Nanobody variants against a phosphopantetheine-binding protein

The target was a phosphopantetheine-binding protein from Aquimarina algiphila: SIYVKLDKLPLSPNGKIDRKALPIPDIFYKQKDYVAPSSVLEVQLVEIWQEVLGIEKIGIHDDFFELGGNSLNAIKINSRVKKNLDLDIEIKSLFVFKTIGELASQIDFSEKQKAIKSNKQMLKKIEL

The starting nanobody, numbered sequentially rather than by an antibody scheme, was: DVQLVESGGGLVQPGGSLRLSCAASGRTDSINAMGWFRQAPGKEREFIGAIRWKKGTTYYALSEKGRFTISRDNSKNTLYLQMNSLRPEDTAVYYCAAMDPPRNLGPDADYWGQGTLVTVSS

The two are predicted to dock like this:
């Protein structure tokens, strides 16, 4: 459920809840919670999430699910990350690393580990 | 080693424009990306955007979209930042940064310039 402080529920003329008038969770973040991307990878991920989720402003600490993410969106995001960034990440990473900041940090760590392993293999080949 | 030298900063009126330059020298053949950061007095350094050196693809922090343009001249190993519609809140020291492969450019960049001051008078 959504934990939003409301003075009163917005109702349509026939007494039903008017979902368009409800405050959405990102209103809580307005100024203090927005954090702009601080790297190329974070910008790239913001652009992908914006396109898939249809949201104009996404901070790097915004939660994927609170932005309306679901399994279908996660699949679309994963596909674009592979296509546009040439990165293979598991779909479950979006469920574990729920923000762009966390996802970017995990991707950066994984790419560093691949580079270290590749250098060790190259050095072994030279020694032979 | 890579050396980065920014230039083009100065005093400008609100609504005005400036073009910053960043000349790269030294061992520049390995640079993957170059970009711009800025730091206003009393604030943390913030990312403006970057360009992939070979491909020329640009990336911008969302808040700078539309006012700032990043470009480069590969023949001169020079990165540019065109700033339009300047506001007092754009007052900051602007830093050029560069990153060796395979990492993307971010706040842990491998190389930094000394910075150039841009003052937008109110």
């Amino acid at each position: 459920s959504i934990y939003v402080k409301l003075d009163k529920l917005p109702l349509s003329p026939n007494g039903k809840i008017d979902r368009k008038a409800l405050p959405i969770p990102d209103i809580f973040y307005k100024q203090k919670d927005y954090v702009a991307p601080s790297s190329v990878l974070e910008v790239q991920l913001v652009e992908i999430w914006q396109e898939v989720l249809g949201i104009e402003k996404i901070g790097i600490h915004d939660d994927f699910f609170e932005l309306g993410g679901n399994s279908l969106n996660a699949i679309k995001i994963n596909s674009r990350v592979k296509k546009n960034l040439d990165l293979d990440i598991e779909i479950k990473s979006l469920f574990v690393f729920k923000t762009i900041g966390e996802l970017a940090s995990q991707i950066d760590f994984s790419e560093k580990q691949k580079a270290i392993k590749s250098n060790k293999q190259m050095l072994k080949k030279i020694e032979l | 080693d890579v050396q980065l030298v920014e230039s083009g900063g100065g005093l400008v009126q609100p609504g005005g424009s400036l073009r910053l330059s960043c000349a790269a020298s030294g061992r520049t053949d390995s640079i993957n990306a170059m970009g711009w950061f800025r730091q206003a007095p009393g604030k943390e350094r913030e990312f403006i955007g970057a360009i992939r050196w070979k491909k020329g693809t640009t990336y911008y922090a969302l808040s700078e979209k539309g006012r700032f343009t990043i470009s480069r001249d590969n023949s001169k190993n020079t990165l540019y930042l065109q700033m339009n519609s300047l506001r007092p809140e754009d007052t900051a020291v602007y830093y050029c940064a560069a990153m060796d492969p395979p990492r993307n450019l971010g706040p842990d960049a491998d190389y930094w310039g000394q910075g150039t001051l841009v003052t937008v008078s109110s």

All structures and outcomes described here were computed, and none was measured in an experiment.

Design 1. If P101R was introduced into the binder, binding was predicted to improve. Neither proline nor arginine at this CDR3 position touched the target steadily, but nearby contacts shifted. Binder R103 left target K112, a like charge, settled against target L41 and hydrogen-bonded to the backbones of target L41 and L85, while binder N104 lost contact with target V40. Replacing the rigid proline may have let the loop rearrange. This became the working design.

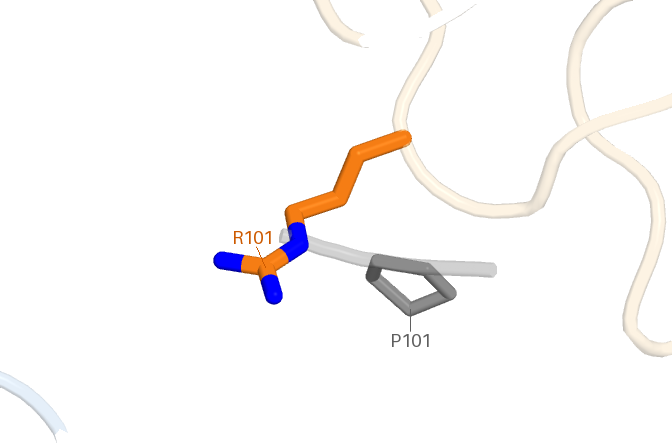
P101R, with the old side chain gray and the new one orange; target residues, otherwise blue, were too distant to draw. These views use one predicted model apiece and draw its polar contacts as dashes; some don't hold up in repeat predictions, and the text doesn't count them.

Design 2. With L105H, the binder was predicted to grip the target far worse. In CDR3, L105 had rested against target V40, and their backbones had shared a hydrogen bond. Histidine left the binder without a reliable placement, perhaps because its polar ring suited the valine poorly.

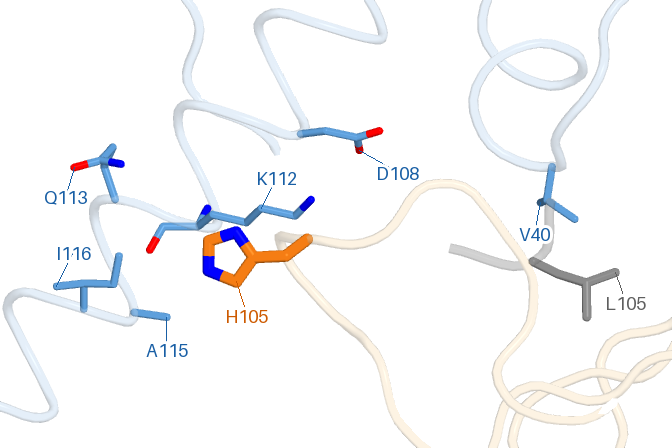
L105H, overlaid on the earlier pose, with target V40, D108, K112, Q113, A115 and I116.

Design 3. The set Y59Q, R103S and L105N fell far below the working design in the predictions. Binder Y59, in CDR2, had covered target V40, V43 and Q44. In CDR3, R103 had touched target L41 and L87 and formed a salt bridge with E111, while L105 had met target V40. Three smaller polar residues gave no dependable complex, and the loss could not be assigned to any one of them.

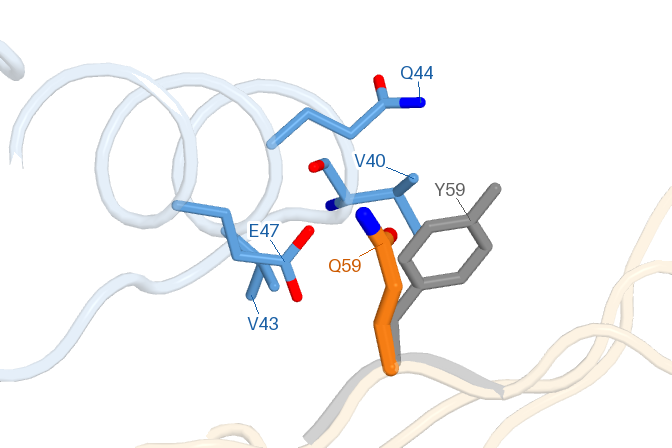
Y59Q, overlaid on the earlier pose, with target V40, V43, Q44 and E47.

Design 4. For P107T, the computed call was much worse. This CDR3 proline had lain against target S38, and with threonine the binding geometry became uncertain. Proline restricts the backbone, so it may have helped hold the loop in shape.

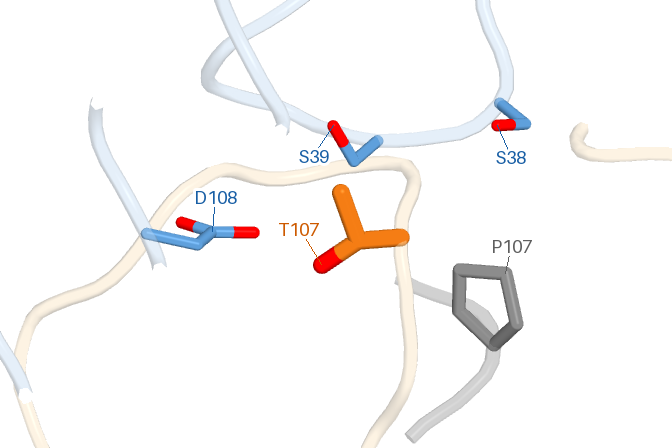
P107T, overlaid on the earlier pose, with target S38, S39 and D108.

Design 5. The L105W variant was assessed, and the predicted verdict was strongly detrimental. Leucine had fitted beside target V40, whereas tryptophan yielded no trustworthy arrangement. Its large double ring may have been hard to accommodate while keeping the backbone hydrogen bond.

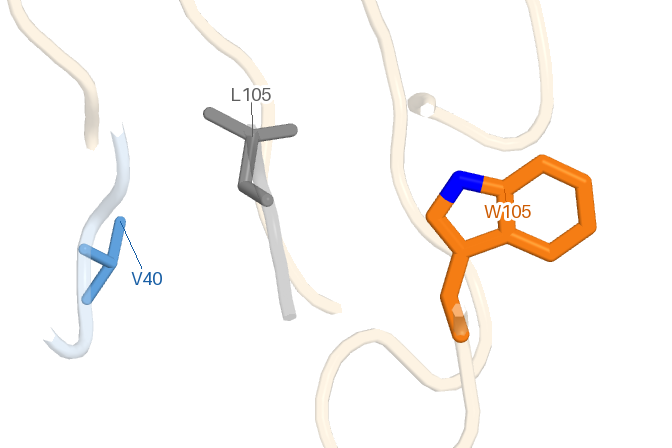
L105W, overlaid on the earlier pose, with target V40.

Design 6. If Y59M was introduced, binding was expected to weaken greatly. The CDR2 tyrosine had spanned V40, V43 and Q44 on a target helix, and the methionine variant could not be placed with confidence. A flexible hydrophobic chain was apparently a poor substitute for a broad, flat ring.

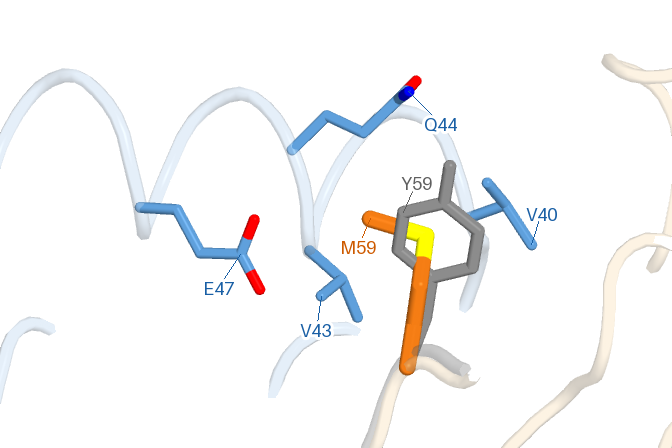
Y59M, overlaid on the earlier pose, with target V40, V43, Q44 and E47.

Design 7. With P102W, L105F and P107S, all in CDR3, the modelled grip was worse. W102 leaned on target V40, which proline had only grazed. F105 kept the backbone hydrogen bond to V40 but lost leucine's packing, and S107 replaced proline's packing against target S38 with a backbone hydrogen bond. Binder N104 gained a hydrogen bond to target D108, while framework F47 lost contact with target V43. The new contacts seemingly did not repay the losses.

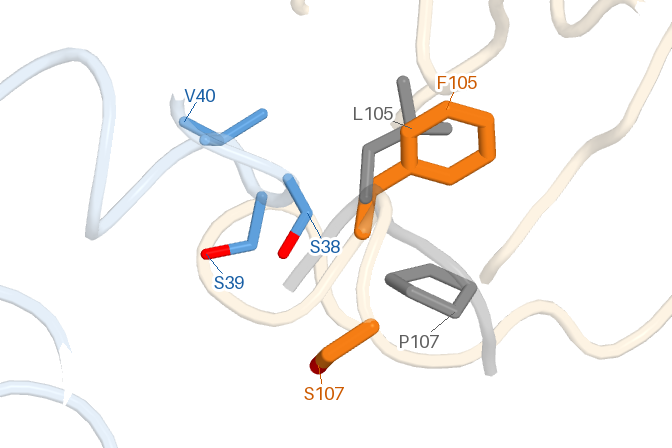
L105F and P107S, with target S38, S39 and V40.

Design 8. G106Q was predicted to underperform the working design by a wide margin. The CDR3 glycine had just brushed target S38 and S39, and glutamine gave no convincing complex. The loop may have needed glycine's small size or backbone freedom here.

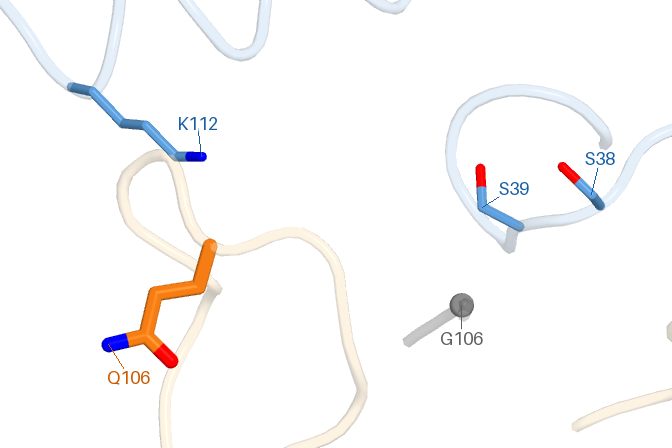
G106Q, overlaid on the earlier pose, with target S38, S39 and K112.

Design 9. For N104S, the prediction was far worse. This CDR3 asparagine had made only faint contact with target D108 and E111, yet serine left the binder's placement unresolved. Those contacts did not explain so large a loss.

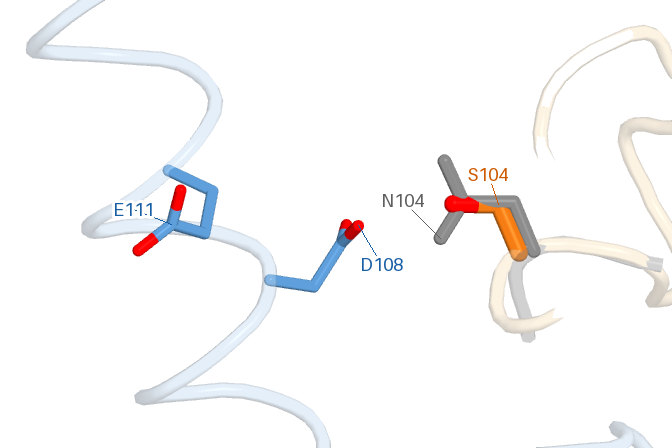
N104S, with target D108 and E111.

Design 10. The computed verdict on Y59K was severely detrimental. The CDR2 tyrosine had lain across target V40, V43 and Q44, and lysine produced no reliable binding mode. Although target E47 was nearby, a positive charge did not appear to compensate for the missing ring.

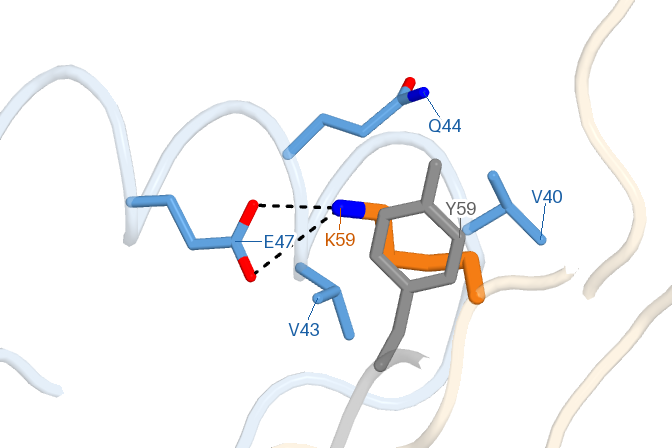
Y59K, with target V40, V43, Q44 and E47.

Design 11. If P107S was introduced alone, binding was predicted to weaken sharply. Without the CDR3 proline against target S38, no credible complex emerged, as with threonine. Design 7 had kept a defined pose with the same serine, suggesting that its effect depended on the rest of the loop.

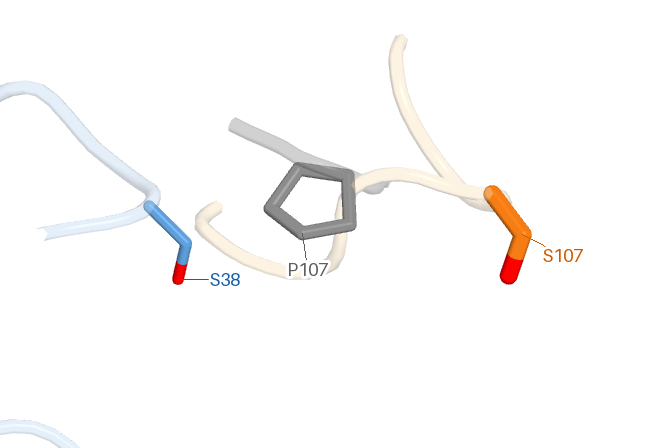
P107S, overlaid on the earlier pose, with target S38.

Design 12. With D29F, M99T and R103L, the binder was predicted to grip better. Positions 29 in CDR1 and 99 in CDR3 made no lasting target contact before or after. At 103, leucine gave up arginine's salt bridge, hydrogen bonds and contact with target L41, and lay against target L87 and E111. Binder Y59 and N104 gained hydrogen bonds to target Q44 and S39, respectively, although L105 lost its packing on target V40 and R101 approached the like-charged target K112. Leucine plausibly suited the hydrophobic surface around L87, but no change was tested alone. All three joined P101R in the working design.

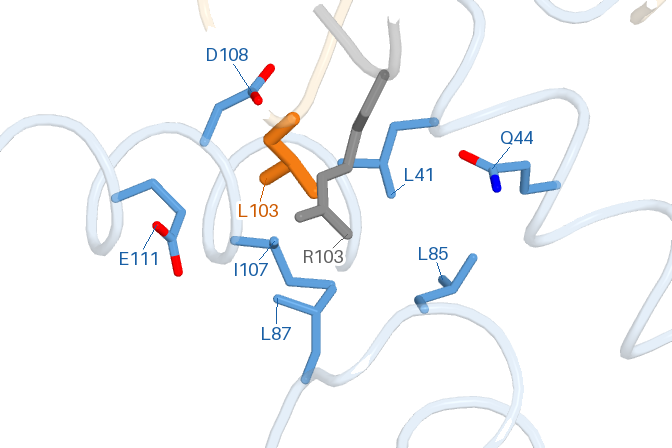
R103L, with target L41, Q44, L85, L87, I107, D108 and E111.

Design 13. The set R52F, Y59I and G106S ranked far behind the working design in the predictions. In CDR2, F52 pressed on target V40, which arginine had scarcely reached, while I59 kept target V43 and Q44 but lost V40 and the hydrogen bond to Q44. In CDR3, S106 met target S39, and binder D108 lost its salt bridge to target K112. Binder L62 also gained contacts with target V46 and E47. The result fitted the earlier sensitivity of positions 59 and 106 without isolating either.

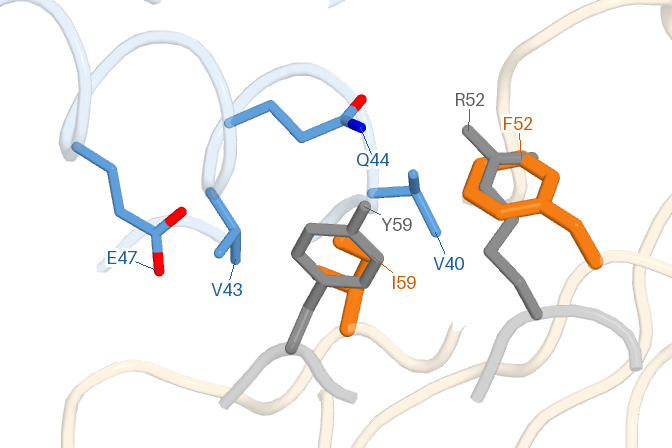
Y59I and R52F, with target V40, V43, Q44 and E47.

Design 14. For A33L, the computed call was better. The CDR1 alanine had made no steady target contact, whereas the longer leucine reached target V40. Binder L103 also gained contact with target L41, though Y59 lost its hydrogen bond to target Q44 and P107 eased away from target S38. Covering more hydrophobic surface probably outweighed those losses, and A33L was carried into the working design.

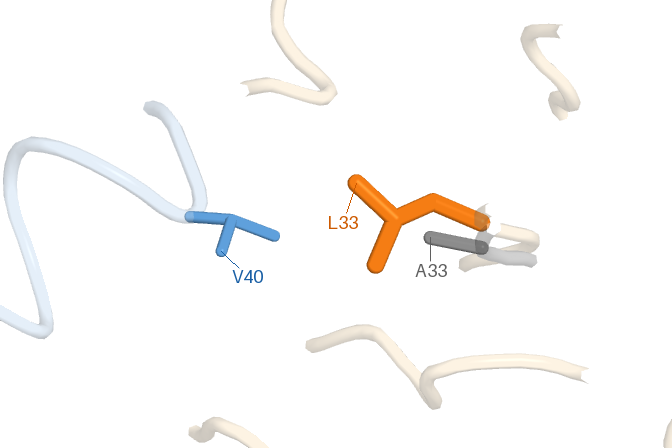
A33L, with target V40.

Design 15. The variant with N104F, L105N and P107V was predicted to be highly detrimental. In CDR3, N104 had hydrogen-bonded to target S39 and the backbones of V40 and L41, bonds that a phenylalanine side chain cannot make. L105 had held its backbone bond to target V40, and P107 had lightly touched target S38. No dependable pose remained, and any of the three changes could have contributed.

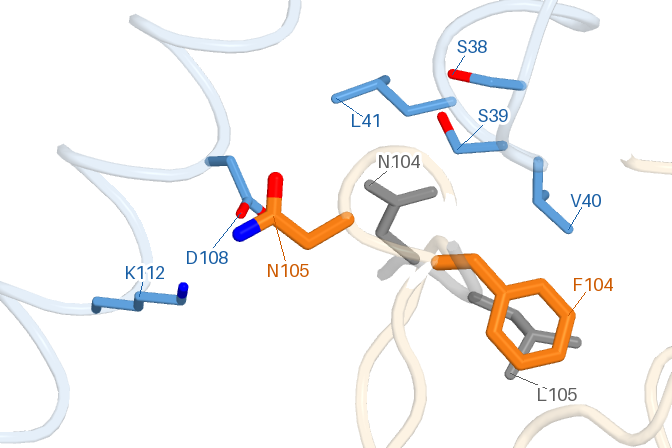
N104F and L105N, overlaid on the earlier pose, with target S38, S39, V40, L41, D108 and K112.

Design 16. If R52I, R101K and D108G were introduced, binding was expected to weaken. In CDR3, binder R101 had formed a salt bridge with target D108, and binder D108 another with target K112. In CDR2, R52 had skimmed target V40 and Q44. None of the replacements held a steady contact, even the still-positive lysine. Binder Y59 regained its hydrogen bond to target Q44, but L103 lost target L41. Losing the paired charges was a plausible cause.

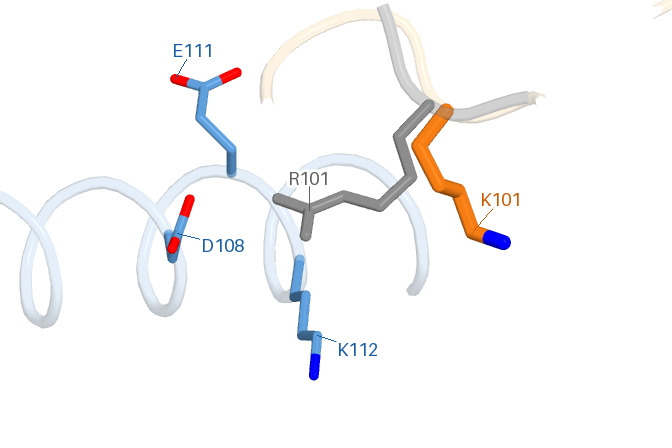
R101K, with target D108, E111 and K112.

Design 17. With R52K, G106D and D108P, the predicted grip was far worse. Binder R52 and G106 had made only glancing contacts, while binder D108 had paired with target K112. The variant had no well-defined placement. Crowding at 106, the missing charge at 108 or a backbone stiffened by proline might each have mattered.

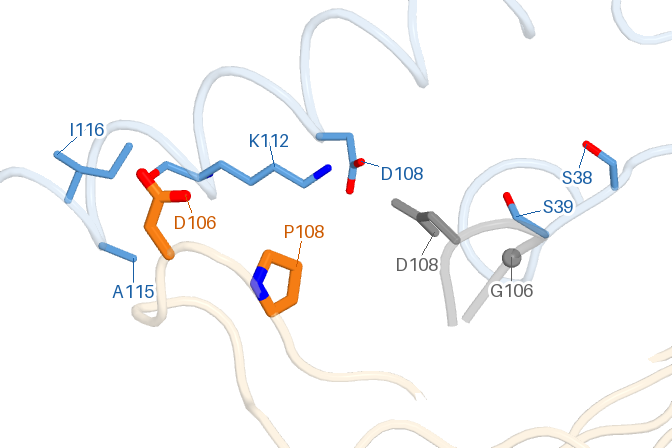
G106D and D108P, overlaid on the earlier pose, with target S38, S39, D108, K112, A115 and I116.

Design 14 was the best overall, carrying D29F, A33L, M99T, P101R and R103L. It was predicted to be far better than the start, with a confidently modelled interface. Its sequence was: DVQLVESGGGLVQPGGSLRLSCAASGRTFSINLMGWFRQAPGKEREFIGAIRWKKGTTYYALSEKGRFTISRDNSKNTLYLQMNSLRPEDTAVYYCAATDRPLNLGPDADYWGQGTLVTVSS

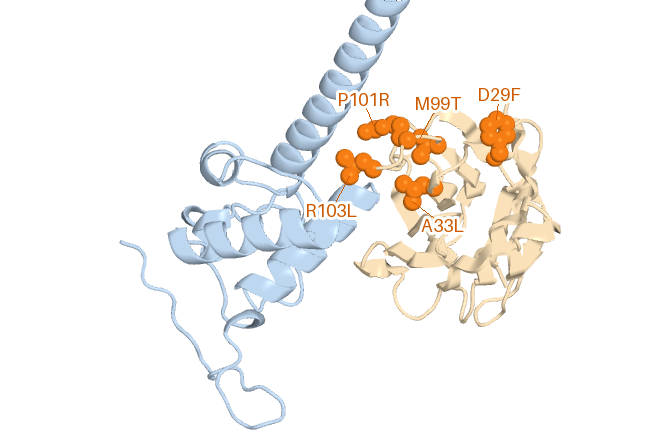
The whole final complex, with the target pale blue, the binder pale orange and side chains that differ from the start as orange spheres.

The predictions favored a binder that surrounded target V40 and its neighbors with hydrophobic side chains. Leucine at 33 reached V40, framework F47 covered target S38, S39, V40 and V43, and the ring of Y59 lay along the target helix. Leucine at 103 met target L41, L87 and E111, although its benefit was never isolated. Polar contacts completed the site: binder N104 hydrogen-bonded to target S39 and the adjoining backbone, L105 bonded backbone to backbone with target V40, and binder R101 and D108 paired with target D108 and K112, respectively.

The predictions disfavored non-aromatic replacements for Y59, and every tested design that altered the binder's N104, L105, G106 or P107, even where the original contact looked slight. They favored keeping that tyrosine and that stretch of CDR3 intact, with hydrophobic reach and complementary charges added around them.